The starting design was a nanobody set against a largely helical face of the UPF0235 protein DIC34_03085, from an unclassified Treponema. All structures and binding outcomes here were computed, and none came from experiment.

Target: MISMNQAGDRVLLEVKVVPSASRTEIVGEKDGKLRVRVAAAPEDGKANLELRTFFAKLLGCSKSAAELVRGEKSRIKTLAFPASAAERLQALIGISDTVPPLIHRIEKA

Starting nanobody: QVQLVESGGGLVQAGGSLRLSCAASGFTIYDEAVWWYRQAPGKEREWVAAILAEYGRAWYADSVKGRFTISRDNAKNTVYLQMNSLKPEDTAVYYCNVKGEPSGGPYQDYWGQGTQVTVSA

Here is the predicted structure of the unmutated complex.
Amino acid sequence: MISMNQAGDRVLLEVKVVPSASRTEIVGEKDGKLRVRVAAAPEDGKANLELRTFFAKLLGCSKSAAELVRGEKSRIKTLAFPASAAERLQALIGISDTVPPLIHRIEKA
Amino acid sequence: QVQLVESGGGLVQAGGSLRLSCAASGFTIYDEAVWWYRQAPGKEREWVAAILAEYGRAWYADSVKGRFTISRDNAKNTVYLQMNSLKPEDTAVYYCNVKGEPSGGPYQDYWGQGTQVTVSA
């Protein structure tokens, strides 16, 4: 249900942004993506910053280490985190995940 | 100095309850996620619950969902794990964890010393 890949020394997480007037929160999964409610439009830089901040805090990495690598203006976004975040991401996926996560190194940096 | 101190463990009969505390010093838990893990003898450490303190959002492992509740008191810089309907398989040393930064330092992984929970049949 949740797709996660490790890329080089980083792990990738695909999210679907759900627009909301309320605080950021994980609200489930759909189509193999983690659904995250954000109080900003998906195409807005504010939503991108909010997502990076939210996951950096949750996973225990710096905000600069939580990068948006795809989907800057899309509801479907890909975030990259340090490899050290993989265990915590797997724990969260394990709560609602019936599909094994993929963990692979990205060959380019 | 960054520190986490767990307390509240003990011996309890099955069906009983305990409340664990994770007190933080040297940083503010409001800005962090606090994770609870447990480790039984001869087993790997496993995740139990997590809370993102700013938002108050909590997540639970399936094995404890509905029985355990994680909460925080930001004024006391403390996270709690309320454990109800305890079972012998909940017997373990319970650890809290935060990845944070000491003043001016890089992000580091901080663990408490652990608190023993023993659930008798």

With each chain numbered sequentially, the nanobody's CDR1 residues Ala33 and Trp35 met the target's Leu58, while framework Trp47 lay against the target's Ala91 and Ile95. CDR2 covered the target's Phe54, Lys57 and Leu58 and reached out to Arg23 and Glu25. CDR3 spanned the target's Gly60 to Ser62, Ser84 and Arg88.

The first step changed the nanobody's glutamate 54 to tyrosine, removing a CDR2 salt bridge with the target's Lys57. Predicted affinity held about level, and the starting design remained the running best. The backbone of Tyr54 hydrogen-bonded to the target's Arg23, and the nanobody gained contact with Thr24 while losing Ile95. These exchanges may have roughly cancelled.

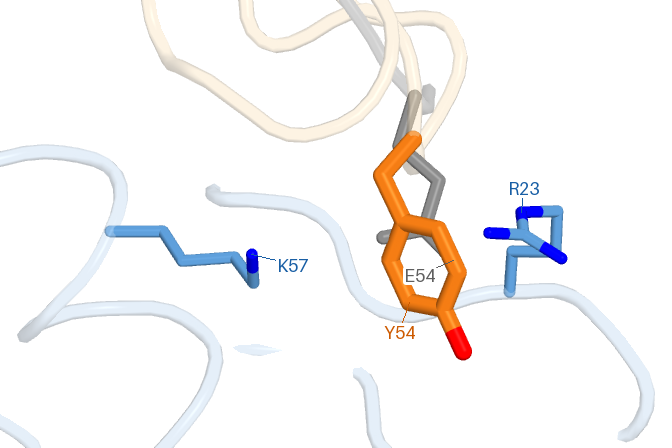
Glutamate 54 to tyrosine, with the old side chain in gray, the new one in orange and the target's Arg23 and Lys57 in blue. These views use one predicted model apiece and draw its polar contacts as dashes; only those that persist from model to model count as bonds in the text.

The second step changed asparagine 97 to leucine in CDR3, where the amide had hydrogen-bonded to the target's Arg88. The variant underperformed badly in silico and could not be placed reliably on the target. Leucine is similar in size but cannot accept a hydrogen bond, so it probably left the arginine without a polar partner.

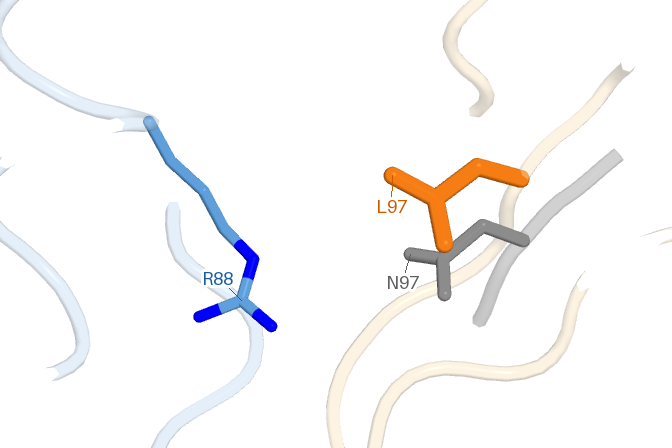
Asparagine 97 to leucine, shown with the target's Arg88.

Next came tyrosine 55 to arginine, replacing a CDR2 ring that rested against the target's Arg23 and Phe54. Predicted affinity fell steeply, and no dependable binding geometry emerged. The substitution probably sacrificed aromatic packing while bringing a positive charge close to the target's own arginine.

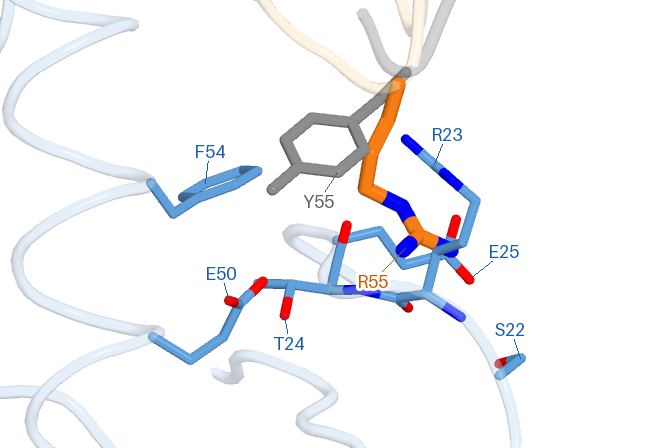
Tyrosine 55 to arginine, overlaid on the earlier pose with the target's Ser22 to Glu25, Glu50 and Phe54.

The fourth step combined leucine 52 to glutamine with valine 98 to glutamine. Leu52 had nestled among the target's Phe54, Lys57 and Leu58, whereas Val98 had no consistent target contact. By the model, the pair was far less likely to bind, and its placement was uncertain. An amide may suit that hydrophobic patch poorly, although the change at 98 could also have disturbed the nanobody itself.

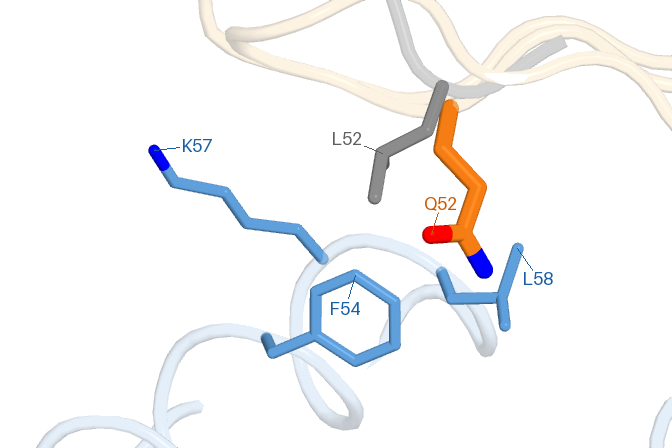
Leucine 52 to glutamine, overlaid on the earlier pose with the target's Phe54, Lys57 and Leu58.

The fifth step changed tyrosine 107 to asparagine, where the CDR3 ring had lain along the target's Gly60, Cys61 and Ser62. This variant underperformed in silico, leaving the model unsure of its position. A short polar side chain presumably offered too little nonpolar surface to cover the loop.

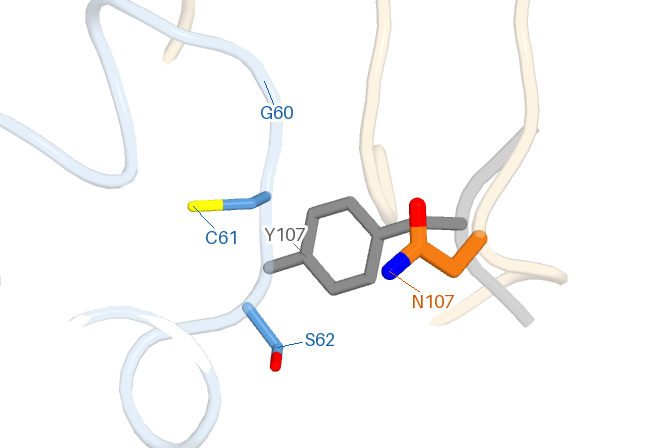
Tyrosine 107 to asparagine, shown with the target's Gly60, Cys61 and Ser62.

Leucine 52 to histidine followed, again at the contact with the target's Phe54, Lys57 and Leu58. The variant performed about as well in silico as the running best, which was retained. His52 kept the target's Phe54 and Leu58 but let go of Lys57. Its flat ring, though polar, apparently packed well enough to stand in for leucine.

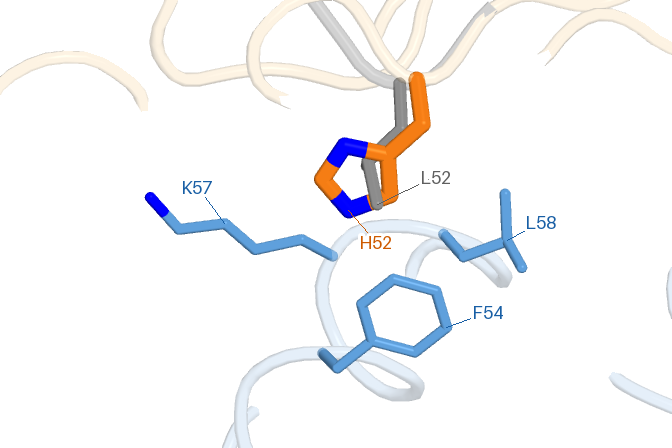
Leucine 52 to histidine, shown with the target's Phe54, Lys57 and Leu58.

The seventh step paired asparagine 97 to tyrosine with tyrosine 107 to lysine, altering the partners of the target's Arg88 and of its Gly60 to Ser62 loop. Predicted affinity fell sharply, with no trustworthy arrangement of the two proteins. Crowding near the arginine or poorer coverage of the loop could each have been responsible.

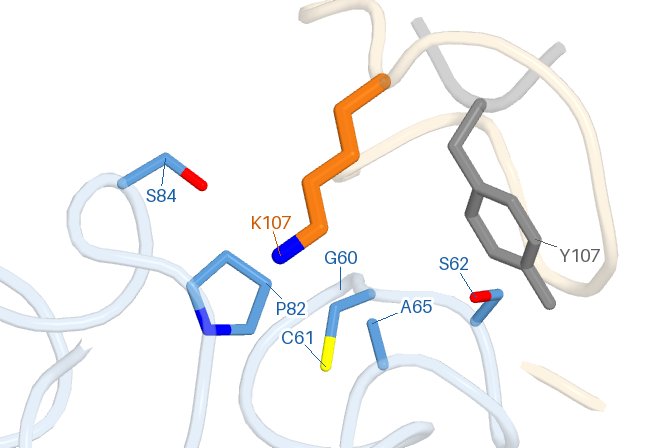
Tyrosine 107 to lysine, overlaid on the earlier pose with the target's Gly60 to Ser62, Ala65, Pro82 and Ser84.

The eighth step changed tyrosine 55 to glycine, removing the side chain that met the target's Arg23 and Phe54. The model judged this variant much less likely to bind and did not settle on a pose. Since glycine adds no charge, losing the ring may have been damaging in itself, though a more flexible loop could have contributed.

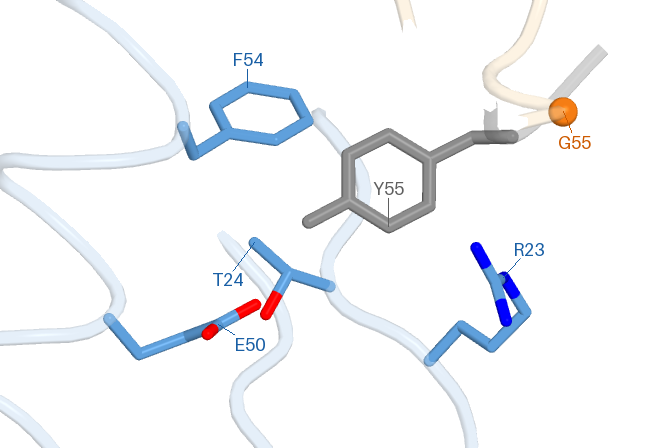
Tyrosine 55 to glycine, overlaid on the earlier pose with the target's Arg23, Thr24, Glu50 and Phe54.

The ninth step joined tryptophan 35 to tyrosine with tyrosine 107 to serine. Trp35 had hydrogen-bonded to the backbone of the target's Leu58 and touched Arg88, Ala91 and Leu92, while Tyr107 covered the target's Gly60 to Ser62. The pair underperformed heavily in silico, and its contacts could not be read reliably. Both substitutions shrank an interface side chain, and this step alone could not separate their effects.

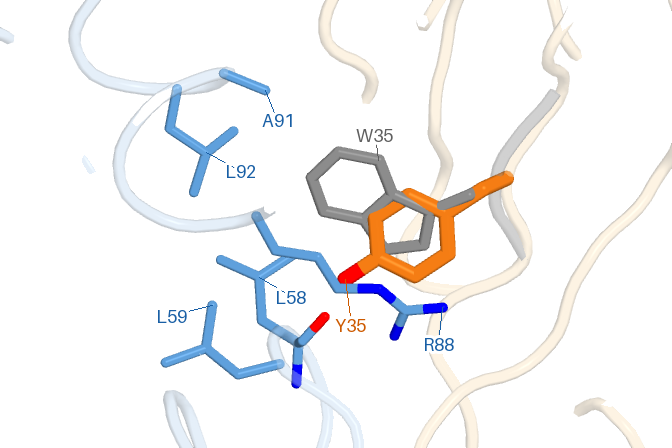
Tryptophan 35 to tyrosine, overlaid on the earlier pose with the target's Leu58, Leu59, Arg88, Ala91 and Leu92.

Tryptophan 35 to tyrosine was then tried alone, at the same site between the target's Leu58 and its Arg88 to Leu92 helix. Predicted affinity again fell a long way, and the pose was unresolved, so this substitution was enough to cause a large loss. Tyrosine probably could not reproduce both the broad indole surface and the position of its hydrogen-bonding NH.

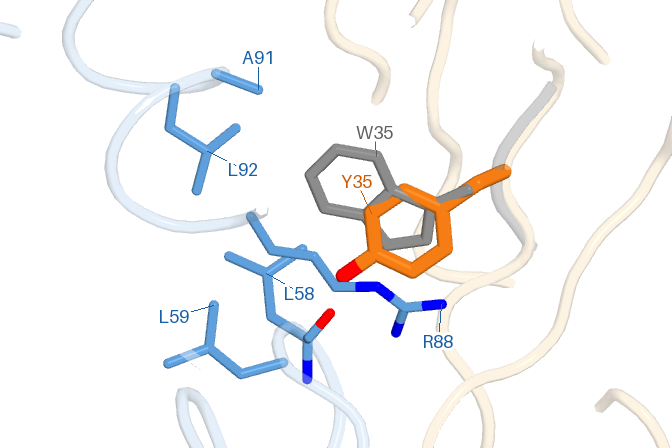
Tryptophan 35 to tyrosine alone, overlaid on the earlier pose with the target's Leu58, Leu59, Arg88, Ala91 and Leu92.

The eleventh step changed leucine 52 to asparagine, beside the target's Phe54, Lys57 and Leu58. Binding became far less likely by the model, which found no convincing placement. Taken with the glutamine and histidine variants, this suggested that the patch accepted a hydrocarbon or a ring but poorly repaid the cost of stripping water from an amide.

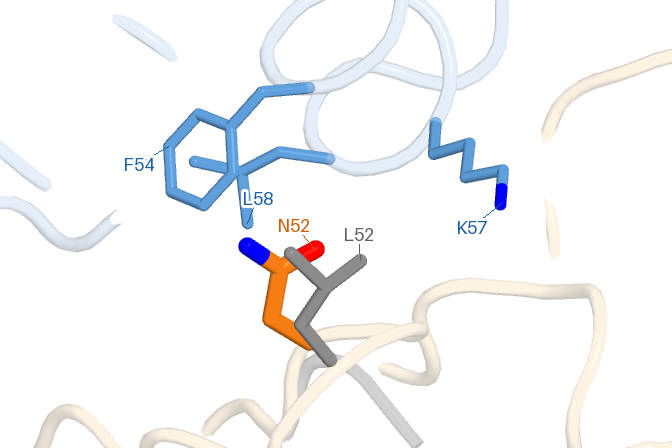
Leucine 52 to asparagine, overlaid on the earlier pose with the target's Phe54, Lys57 and Leu58.

The twelfth step changed arginine 57 to leucine in CDR2, where the arginine had lain against the target's Glu25 and formed a salt bridge with it. Predicted affinity rose, and the variant became the running best. Leu57 still touched the target's Glu25 and now reached Phe54. The pose shifted, bringing the nanobody's Tyr55 against the target's Thr24 and parting Trp35 from the target's Leu92. Hydrophobic contact with the phenylalanine was plausibly worth more than an ion pair competing with water.

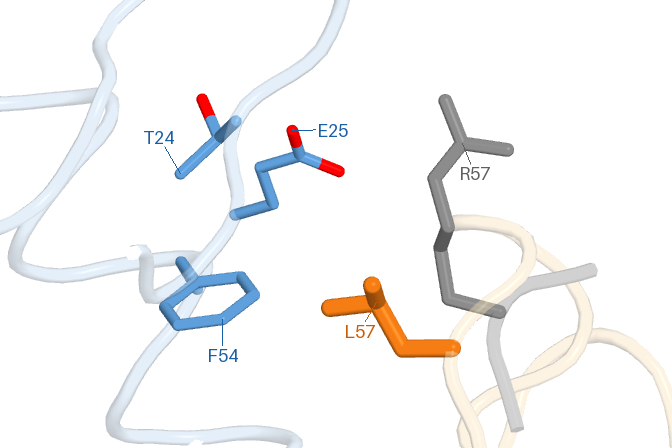
Arginine 57 to leucine, shown with the target's Thr24, Glu25 and Phe54.

With Leu57 in place, the next step combined alanine 33 to arginine with valine 98 to isoleucine. Ala33 had only grazed the target's Lys57 and Leu58, and Val98 made no lasting contact. The pair fell far behind the running best in silico and lacked a reliable pose. A long cation near the target's lysine may have caused crowding and repulsion, but neither substitution was tested alone.

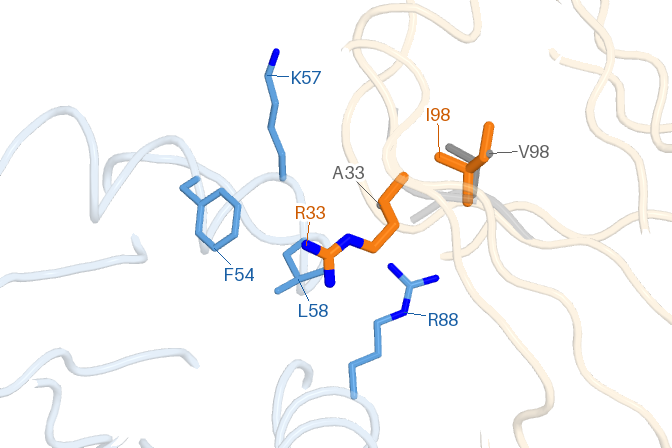
Alanine 33 to arginine and valine 98 to isoleucine, overlaid on the earlier pose with the target's Phe54, Lys57, Leu58 and Arg88.

The fourteenth step changed tyrosine 55 to histidine. The tyrosine now touched the target's Thr24 and Phe54, and its backbone hydrogen-bonded to Arg23. Predicted affinity fell, so the substitution was dropped. His55 lay against the target's Arg23 and Phe54 in a shifted pose, and the nanobody's Tyr107 lost a hydrogen bond to the backbone of the target's Cys61. The smaller ring seemed to replace tyrosine only in part.

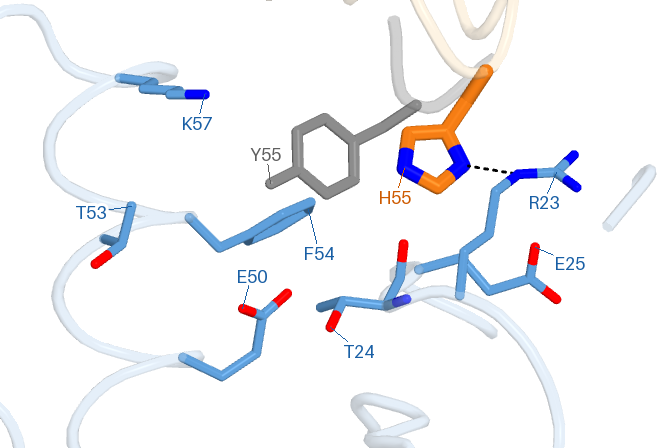
Tyrosine 55 to histidine, shown with the target's Arg23 to Glu25, Glu50, Thr53, Phe54 and Lys57.

The fifteenth step changed glutamate 54 to aspartate, shortening the acid paired with the target's Lys57. This variant outperformed the running best in silico and replaced it. Asp54 kept the salt bridge and also nestled against the lysine. As the pose adjusted, the nanobody's Trp35 gained packing with the target's Leu58 and Leu92, and Trp59 with the target's Phe54. The shorter side chain may have allowed closer seating, a benefit that tyrosine had not brought to the starting design.

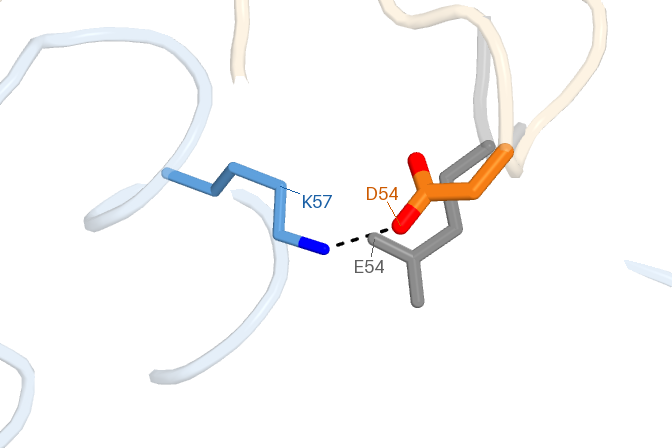
Glutamate 54 to aspartate, shown with the target's Lys57.

The sixteenth step, on the design carrying Leu57 and Asp54, paired lysine 99 to arginine with tyrosine 107 to valine. Lys99 had touched the target's Gly60 and Arg88, while Tyr107 lay on the target's Gly60 and Cys61 and hydrogen-bonded to their backbone. By the model, the pair was more likely to bind, and it became the running best.

Arg99 kept the lysine's contacts and hydrogen-bonded to the backbone of the target's Ser84, despite sitting near the like-charged Arg88. Val107 touched the target's Cys61 and Ser62. In the framework, Tyr37 gained a hydrogen bond to the target's Arg88, and Arg45 lost a salt bridge with the target's Glu87. Neither substitution could be credited alone, but valine's compatibility suggested that nonpolar surface mattered more at 107 than a ring.

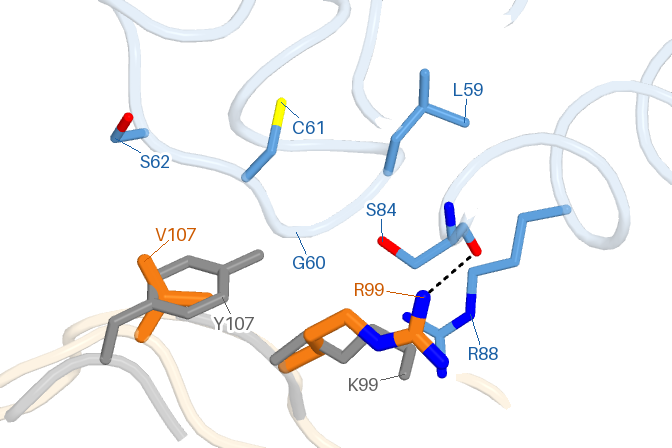
Lysine 99 to arginine and tyrosine 107 to valine, shown with the target's Leu59 to Ser62, Ser84 and Arg88.

The best design overall therefore carried Asp54, Leu57, Arg99 and Val107. It far outperformed the start in silico, and its interface was modelled with confidence.

Final nanobody: QVQLVESGGGLVQAGGSLRLSCAASGFTIYDEAVWWYRQAPGKEREWVAAILADYGLAWYADSVKGRFTISRDNAKNTVYLQMNSLKPEDTAVYYCNVRGEPSGGPVQDYWGQGTQVTVSA

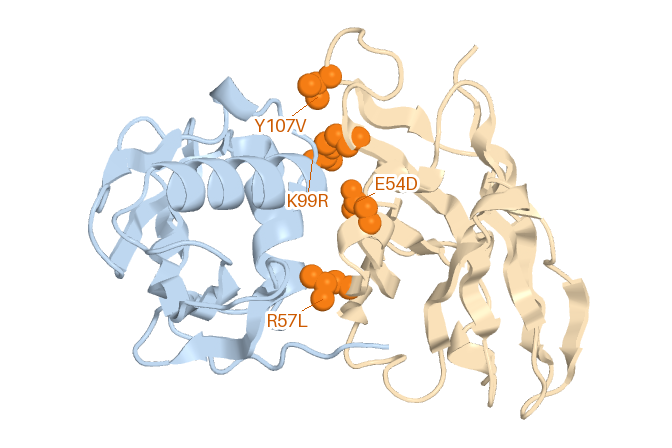
The final complex, with the target in pale blue, the nanobody in pale orange and the substituted side chains as orange spheres.

The predictions favored a binder that covered the target's hydrophobic Phe54, Leu58 and Leu92 and supplied polar partners around them. On the nanobody, that meant tryptophan at 35 for packing and a backbone hydrogen bond, supported by the unvaried Trp59. Around the target's Phe54, they favored leucine at 52 (with histidine tolerated), tyrosine at 55 and leucine at 57. The polar partners were a short acid at 54 for the target's Lys57 and asparagine at 97 for the target's Arg88. Arginine at 99 and valine at 107 were favored as a pair, beside the target's Ser84 and its Gly60 to Ser62 loop.

The predictions disfavored tyrosine at 35, an amide at 52, arginine, glycine or histidine at 55, leucine at 97 and asparagine at 107. Less certainly, they also argued against a bulky cation at 33.